Q: What are we starting from, and how does it sit?

A: A nanobody facing a SUKH-3 domain-containing protein from Actinomycetes.

Target: MDLDVSSESRAALAAQGWTKDRSVDVSALIGRLEAVGFRVDDWMRGVLGSLVGIRVSPVNEDGVNFQNGDPFVVDPLAIGVRHFSEARELQDRFKVTFCPLGWWLCRSHVYFSTEGPVVASLPGVIWHVGSTLSEAIDMMLLGNRPLVRLLSEDGMESRDF

Starting nanobody: EVQLVESGGGLVQPGGSLRLSCVGSGRSIRDAIMGWYRQAPGQEPEFLARIFTSGKTYYADSVKGRFTISRDLAKSTVYLQMDYLKPEDTAVYYCNALYLGRISSAWGQGTQVTVSS

Here is the predicted structure of the unmutated complex.
Amino acid sequence: MDLDVSSESRAALAAQGWTKDRSVDVSALIGRLEAVGFRVDDWMRGVLGSLVGIRVSPVNEDGVNFQNGDPFVVDPLAIGVRHFSEARELQDRFKVTFCPLGWWLCRSHVYFSTEGPVVASLPGVIWHVGSTLSEAIDMMLLGNRPLVRLLSEDGMESRDF
Amino acid sequence: EVQLVESGGGLVQPGGSLRLSCVGSGRSIRDAIMGWYRQAPGQEPEFLARIFTSGKTYYADSVKGRFTISRDLAKSTVYLQMDYLKPEDTAVYYCNALYLGRISSAWGQGTQVTVSS
Repeated sequence: MDLDVSSESRAALAAQGWTKDRSVDVSALIGRLEAVGFRVDDWMRGVLGSLVGIRVSPVNEDGVNFQNGDPFVVDPLAIGVRHFSEARELQDRFKVTFCPLGWWLCRSHVYFSTEGPVVASLPGVIWHVGSTLSEAIDMMLLGNRPLVRLLSEDGMESRDF
Repeated sequence: EVQLVESGGGLVQPGGSLRLSCVGSGRSIRDAIMGWYRQAPGQEPEFLARIFTSGKTYYADSVKGRFTISRDLAKSTVYLQMDYLKPEDTAVYYCNALYLGRISSAWGQGTQVTVSS
């Protein structure tokens, strides 16, 4: 699967063994996600097959927009099996179908969607990571724009996609 | 850049109590969301507690009612009071500082807690 990421992000993924032809067998993984209640379409299957097991550190840990040394880790089972209620709430709030991808900043749970939006969630905080998967990967690896907070603490304003 | 150092871990009997400390330096923790996590060998890190800049707190269900997060801004310190400890609480405990203006995340080195008879 070809990802429409920047050349810098592509190089960072490649350094971790990723190629556009990467395809891990994810049939058992998807079966477990679907048993919990996730709906995984064919495009999501392709994304997971391309990325599962990838662990990539940010290219610039002290960027202009934010400081982060936390890696992006593609491990959907670590997140999805225990947190389907979180995902359901996010789906209801933002009107998209989410699939777990892995974890990132502060051990936040990363969810992606066929509709495009990618969010990172932890108790009391939600970030908009990207409007597409490729934009979100560029964000997590490059810090190329300010991170948009959708929810933090009591009564913080939420932002629709 | 904030630097975080945890302390207060050790060996304790089931049903006992410990108070962990996390001392911040290099940058004020006043503007940070502070959190506690733990990791047992062979397991994924687990979120435990968070204190927001407003002073509001948030707890994982697994520790709610037993653990209390607090802070003393004058001492640049965040605490985790752990009561009614169980063998299942055995882990390395980490604190985290998360800044939301210019996003920044930092972790301490961890302190070992062992609950055993």

Numbering runs sequentially along each chain, without an antibody scheme. The nanobody's CDR2 lies against target P123, E153 and D154. CDR3 covers target L105, W127 and L147 and pairs with the backbone of target Q67, while framework residues meet target C106 and R107. All structures and outcomes here are computed, so real binding may differ.

Q: Tell me whether the Y58I mutant gains or loses affinity.

A: It is predicted to gain, and becomes the incumbent. In CDR2, isoleucine rests on target P123 as tyrosine did, while binder F52 and K56 add contacts with target D154 and E153, respectively. A few contacts elsewhere disappear. A compact hydrophobic side chain may let its neighbours settle better.

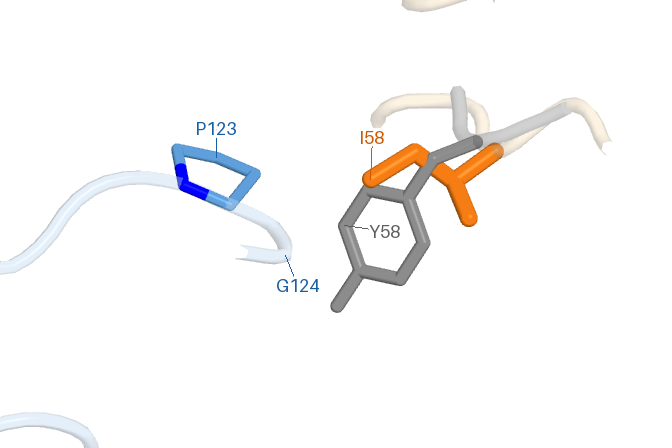
Y58I beside target P123 and G124, with the old side chain gray, the new one orange and target residues blue. Each close-up shows one of several predicted models, with close polar atoms joined by dashes; a bond that most other predictions lack is treated as absent in the text.

Q: Does the L98F mutant lose affinity?

A: Yes, a loss is predicted. The ring keeps this CDR3 leucine's contacts with target C106 and W127 and adds L122, but binder W107 loses its hydrogen bond to target D70. The extra bulk may shift the nearby framework.

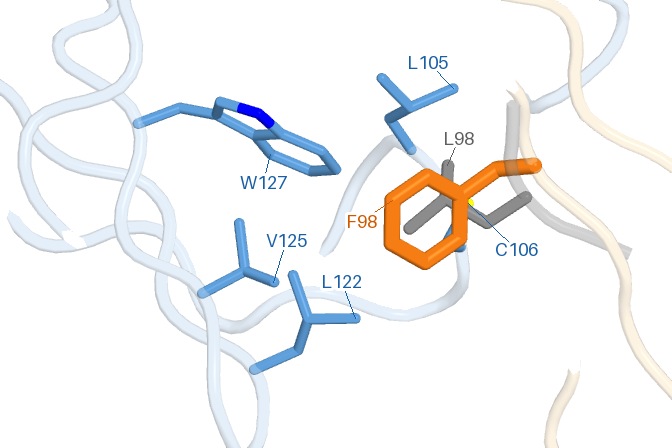
L98F among target L105, C106, L122 and W127.

Q: Does I33L with S104G leave binding intact?

A: Yes, it improves predicted binding, and both edits carry forward. Position 33 in CDR1 only grazes target V125 either way. In CDR3, glycine gives up serine's packing against target Q67, while binder L98 gains target L105 and L122, and binder Y37 gains contact with target C106. Glycine may let the loop settle closer, but neither edit is isolated.

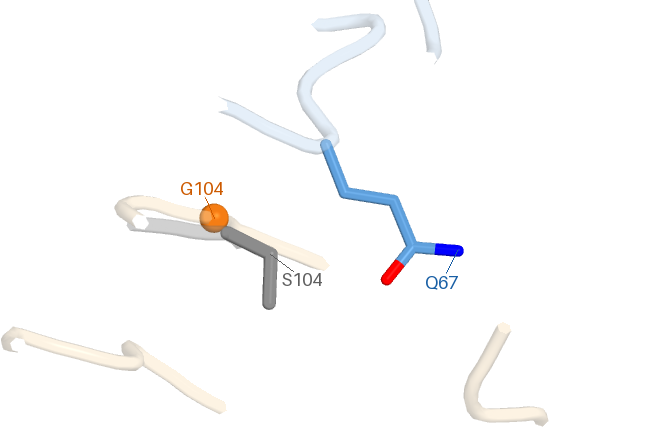
S104G beside target Q67.

Q: Is I103M likely to strengthen binding?

A: No, it probably weakens it. This CDR3 isoleucine nestles among target F66, L105, W127 and L147, with backbone hydrogen bonds to target N65 and Q67. Methionine loses L105 and the N65 bond. A side chain branched near the backbone may better hold this extended shape.

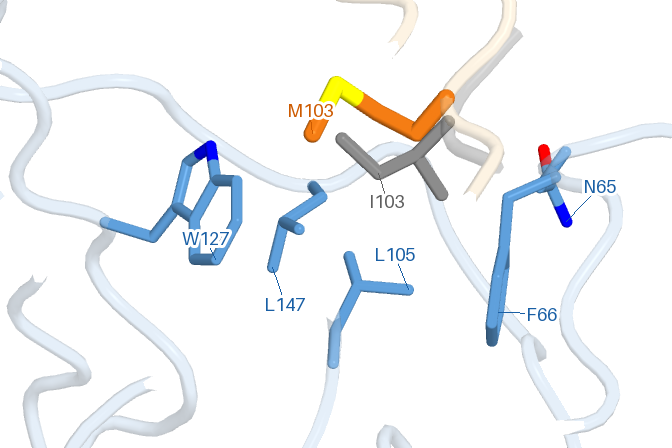
I103M with target N65, F66, L105, W127 and L147.

Q: Does the F52Q mutant gain or lose affinity?

A: It loses predicted affinity. The CDR2 phenylalanine lies across target G124, E153 and D154, whereas glutamine keeps only E153. A flat ring seems to cover this surface better than a flexible polar chain.

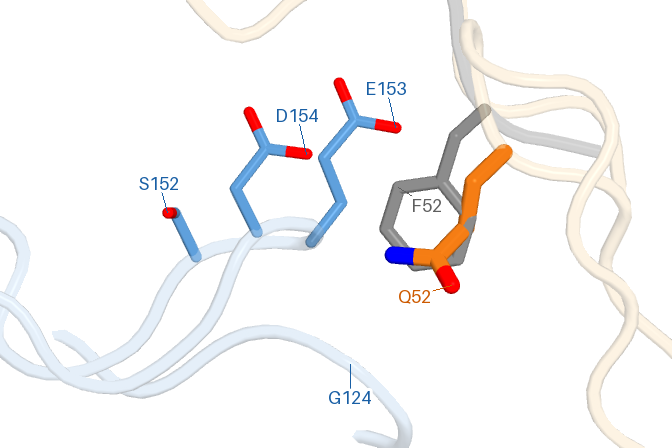
F52Q near target G124, E153 and D154.

Q: Does F52R cost affinity?

A: Yes, the predicted loss is large. Arginine might seem suited to target E153 and D154, but it forms no salt bridge and only leans on E153. Binder R102 and I103 also lose contact with target F66. Positive charge apparently cannot replace the ring's packing.

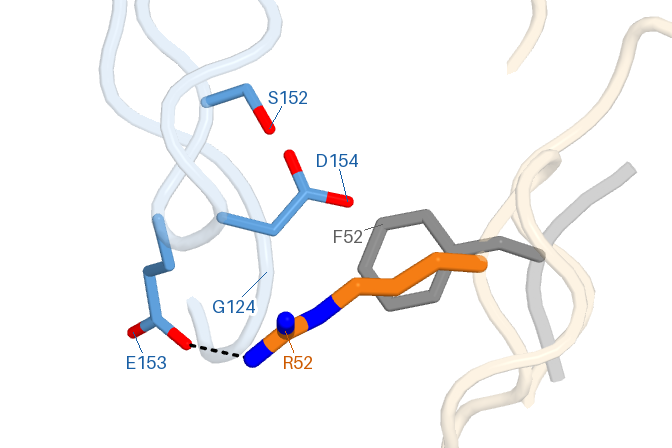
F52R near target G124, E153 and D154.

Q: Does F52Y with I58V leave binding intact?

A: No, predicted binding is badly impaired. Tyrosine hydrogen-bonds to the backbone of target P123, binder R50 loses its own bond there, and the ring leaves target G124 and D154. Valine hardly reaches P123. The hydroxyl may compete with R50, though this mutant alone cannot divide the blame.

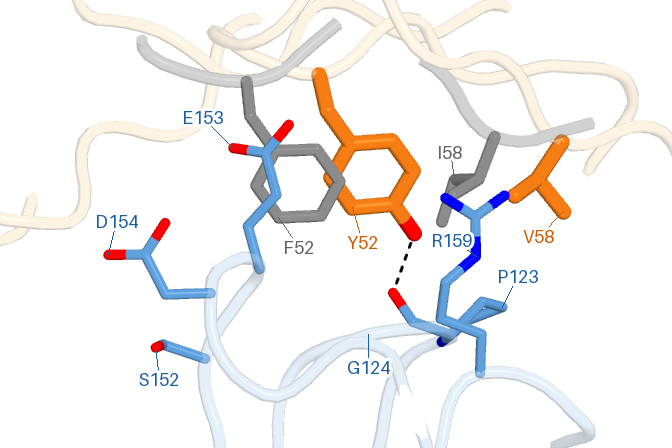
F52Y and I58V around target P123, G124, E153 and D154.

Q: Is F52I likely to strengthen binding?

A: No, weaker binding is expected. Isoleucine makes no lasting target contact, and binder K56 loses its hydrogen bond to the backbone of target E153. Being hydrophobic seems insufficient without phenylalanine's reach and shape.

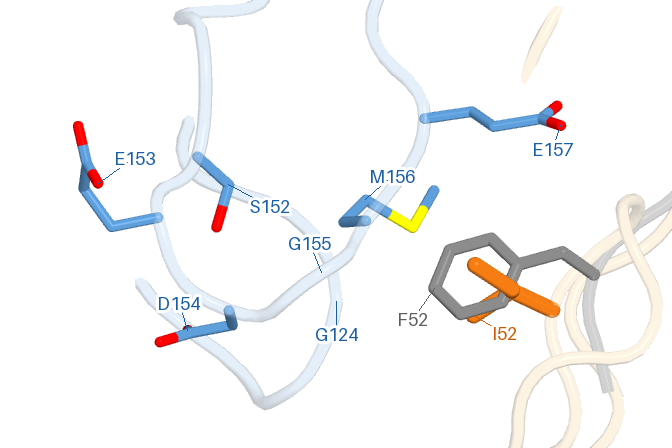
F52I with target G124, E153 and D154.

Q: Tell me whether I103G with G104S gains or loses affinity.

A: It is predicted to lose. Serine returns to rest on target Q67, but glycine at binder position 103 gives up the hydrophobic packing and both backbone bonds. Binder R102 also loses its salt bridge to target D62. Removing isoleucine is the plausible cause, though the edits come together.

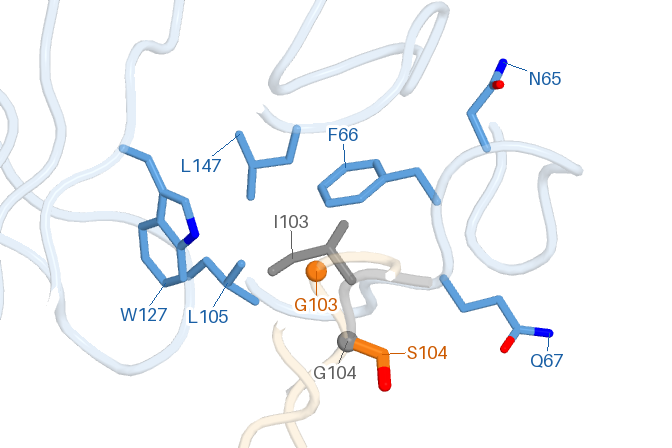
I103G and G104S near target F66, Q67, L105 and W127.

Q: Does the I58V mutant lose affinity?

A: Yes, in the prediction it does. One carbon shorter, valine merely brushes target P123, and binder K56 loses its bond to the backbone of target E153. Isoleucine seems the best size of those tried. The loss is smaller than with F52Y included, suggesting that tyrosine adds its own penalty.

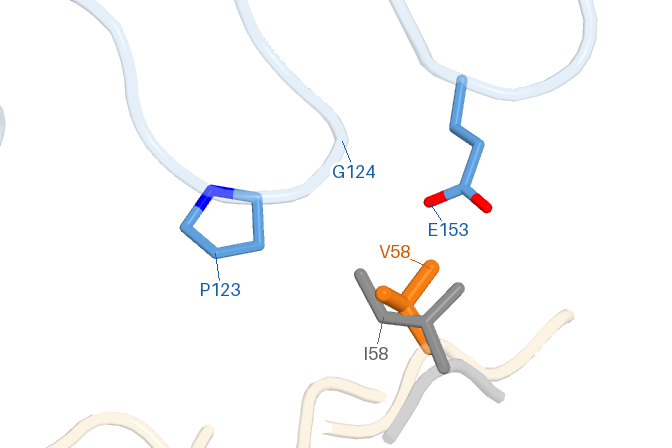
I58V beside target P123 and E153.

Q: Does S105E leave binding intact?

A: No, modelled binding is much weaker. This CDR3 serine hydrogen-bonds to target D70, and glutamate instead puts a negative charge beside that aspartate. Repulsion probably outweighs new bonds to the backbone of target Q67 and C106. Binder E44 also loses its salt bridge to target R107.

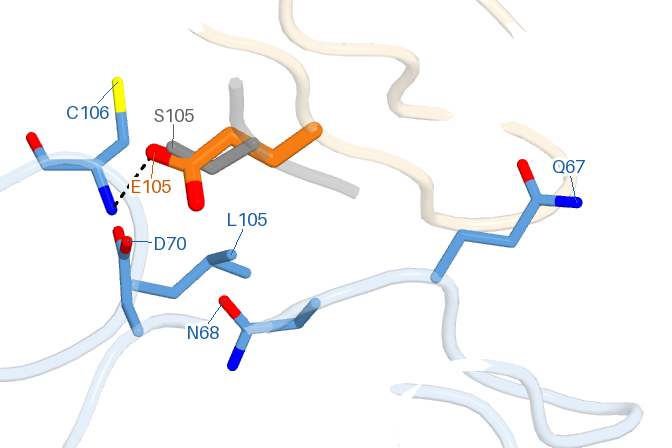
S105E among target Q67, D70, L105 and C106.

Q: Is K56I likely to strengthen binding?

A: No, it probably weakens it. The CDR2 lysine lies along target E153 and hydrogen-bonds to its backbone. Isoleucine, shorter and unable to donate that bond, scarcely meets it. This acidic edge seems to suit a long, positive side chain.

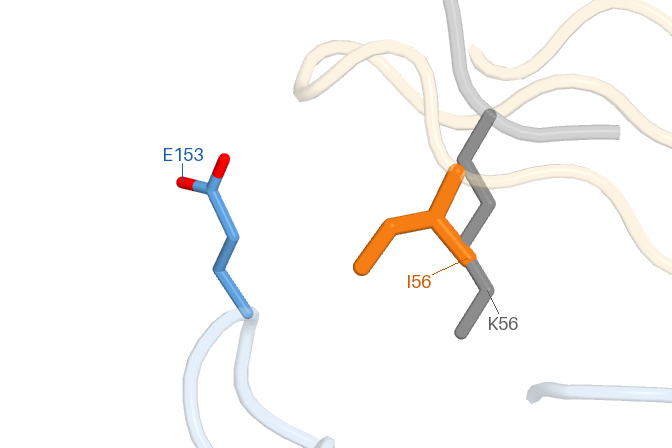
K56I beside target E153.

Q: Does L100I with I103V gain or lose affinity?

A: Neither; predicted affinity is about the same, so the incumbent stays. In CDR3, I100 keeps leucine's contacts with target W127 and R149. V103 loses target F66 and W127 but retains L105, L147 and both backbone bonds. That fits the idea that branching matters at 103, although the edits could offset each other.

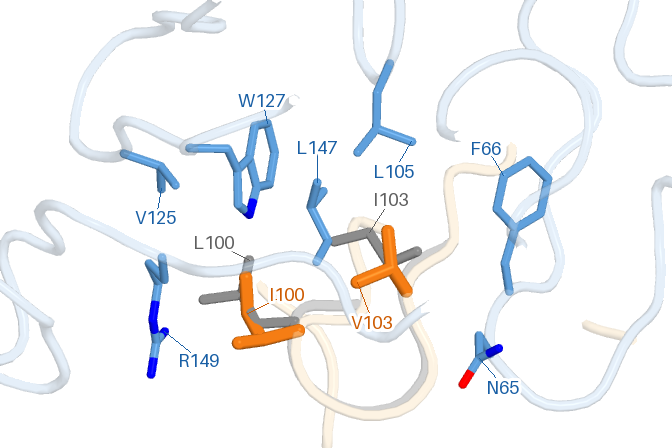
L100I and I103V with target F66, L105, W127, L147 and R149.

Q: Does the R102A mutant lose affinity?

A: Yes, a loss is expected. The CDR3 arginine forms a salt bridge with target D62, bonds to the backbone of target G63 and rests on target F66. Alanine does none of this, and neighbouring binder I103 loses contacts too. Arginine may help steady the loop.

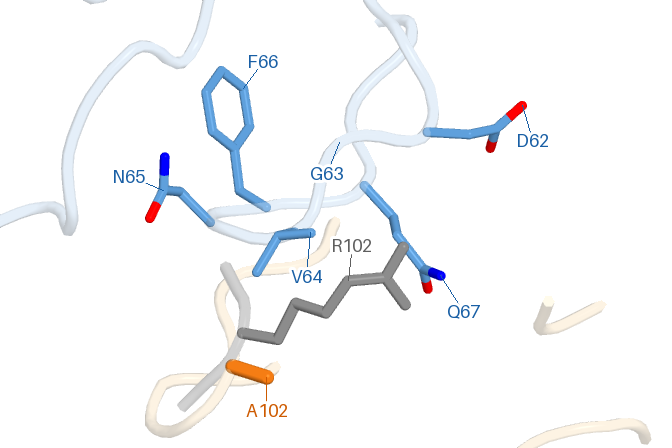
R102A near target D62, G63, N65 and F66.

Q: Does L100E leave binding intact?

A: Yes, predicted binding improves, making this the incumbent. Glutamate keeps leucine's packing against target W127 and R149, adding a hydrogen bond to W127, a salt bridge with R149 and a backbone bond with target L147. Its carbon stem seems to stand in for leucine while its charge complements the arginine.

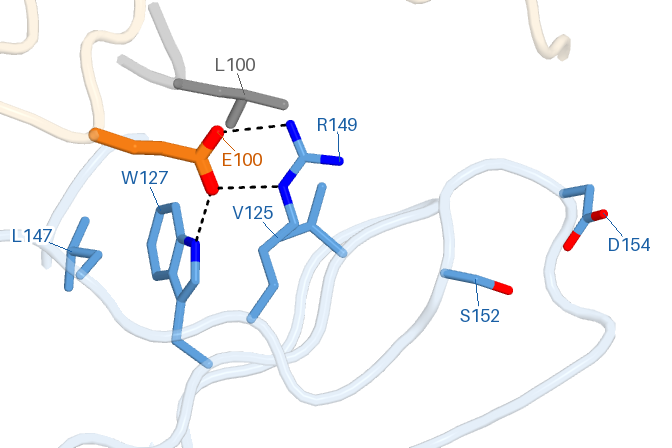
L100E among target W127, L147 and R149.

Q: Which design comes out best overall?

A: The one carrying I33L, Y58I, L100E and S104G. It is predicted to bind far better than the start, with a confidently modelled interface.

Final nanobody: EVQLVESGGGLVQPGGSLRLSCVGSGRSIRDALMGWYRQAPGQEPEFLARIFTSGKTIYADSVKGRFTISRDLAKSTVYLQMDYLKPEDTAVYYCNALYEGRIGSAWGQGTQVTVSS

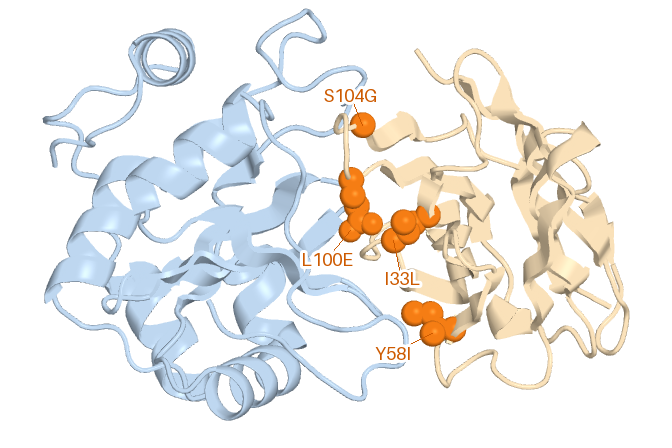
The final complex, with the target pale blue, the binder pale orange and side chains that differ from the start as orange spheres.

Q: What does this target want from a binder?

A: In CDR2, the predictions favor phenylalanine at 52 across target G124 and E153, lysine at 56 along E153, and isoleucine at 58 on target P123.

In CDR3, they favor leucine at 98 against target C106 and W127, glutamate at 100 facing target R149, and a branched hydrophobic residue at 103 against target L105 and L147. Binder position 105 suits a small hydrogen-bond donor for target D70. Arginine beats alanine at 102, although its contacts do not persist in the final model, and glycine at 104 is supported only together with L33.

The predictions argue against replacing the binder's F52, enlarging L98 to a ring, shortening I58 or removing K56's charged tip. Acidic side chains need careful placement: one is favored beside target R149, but strongly disfavored beside target D70.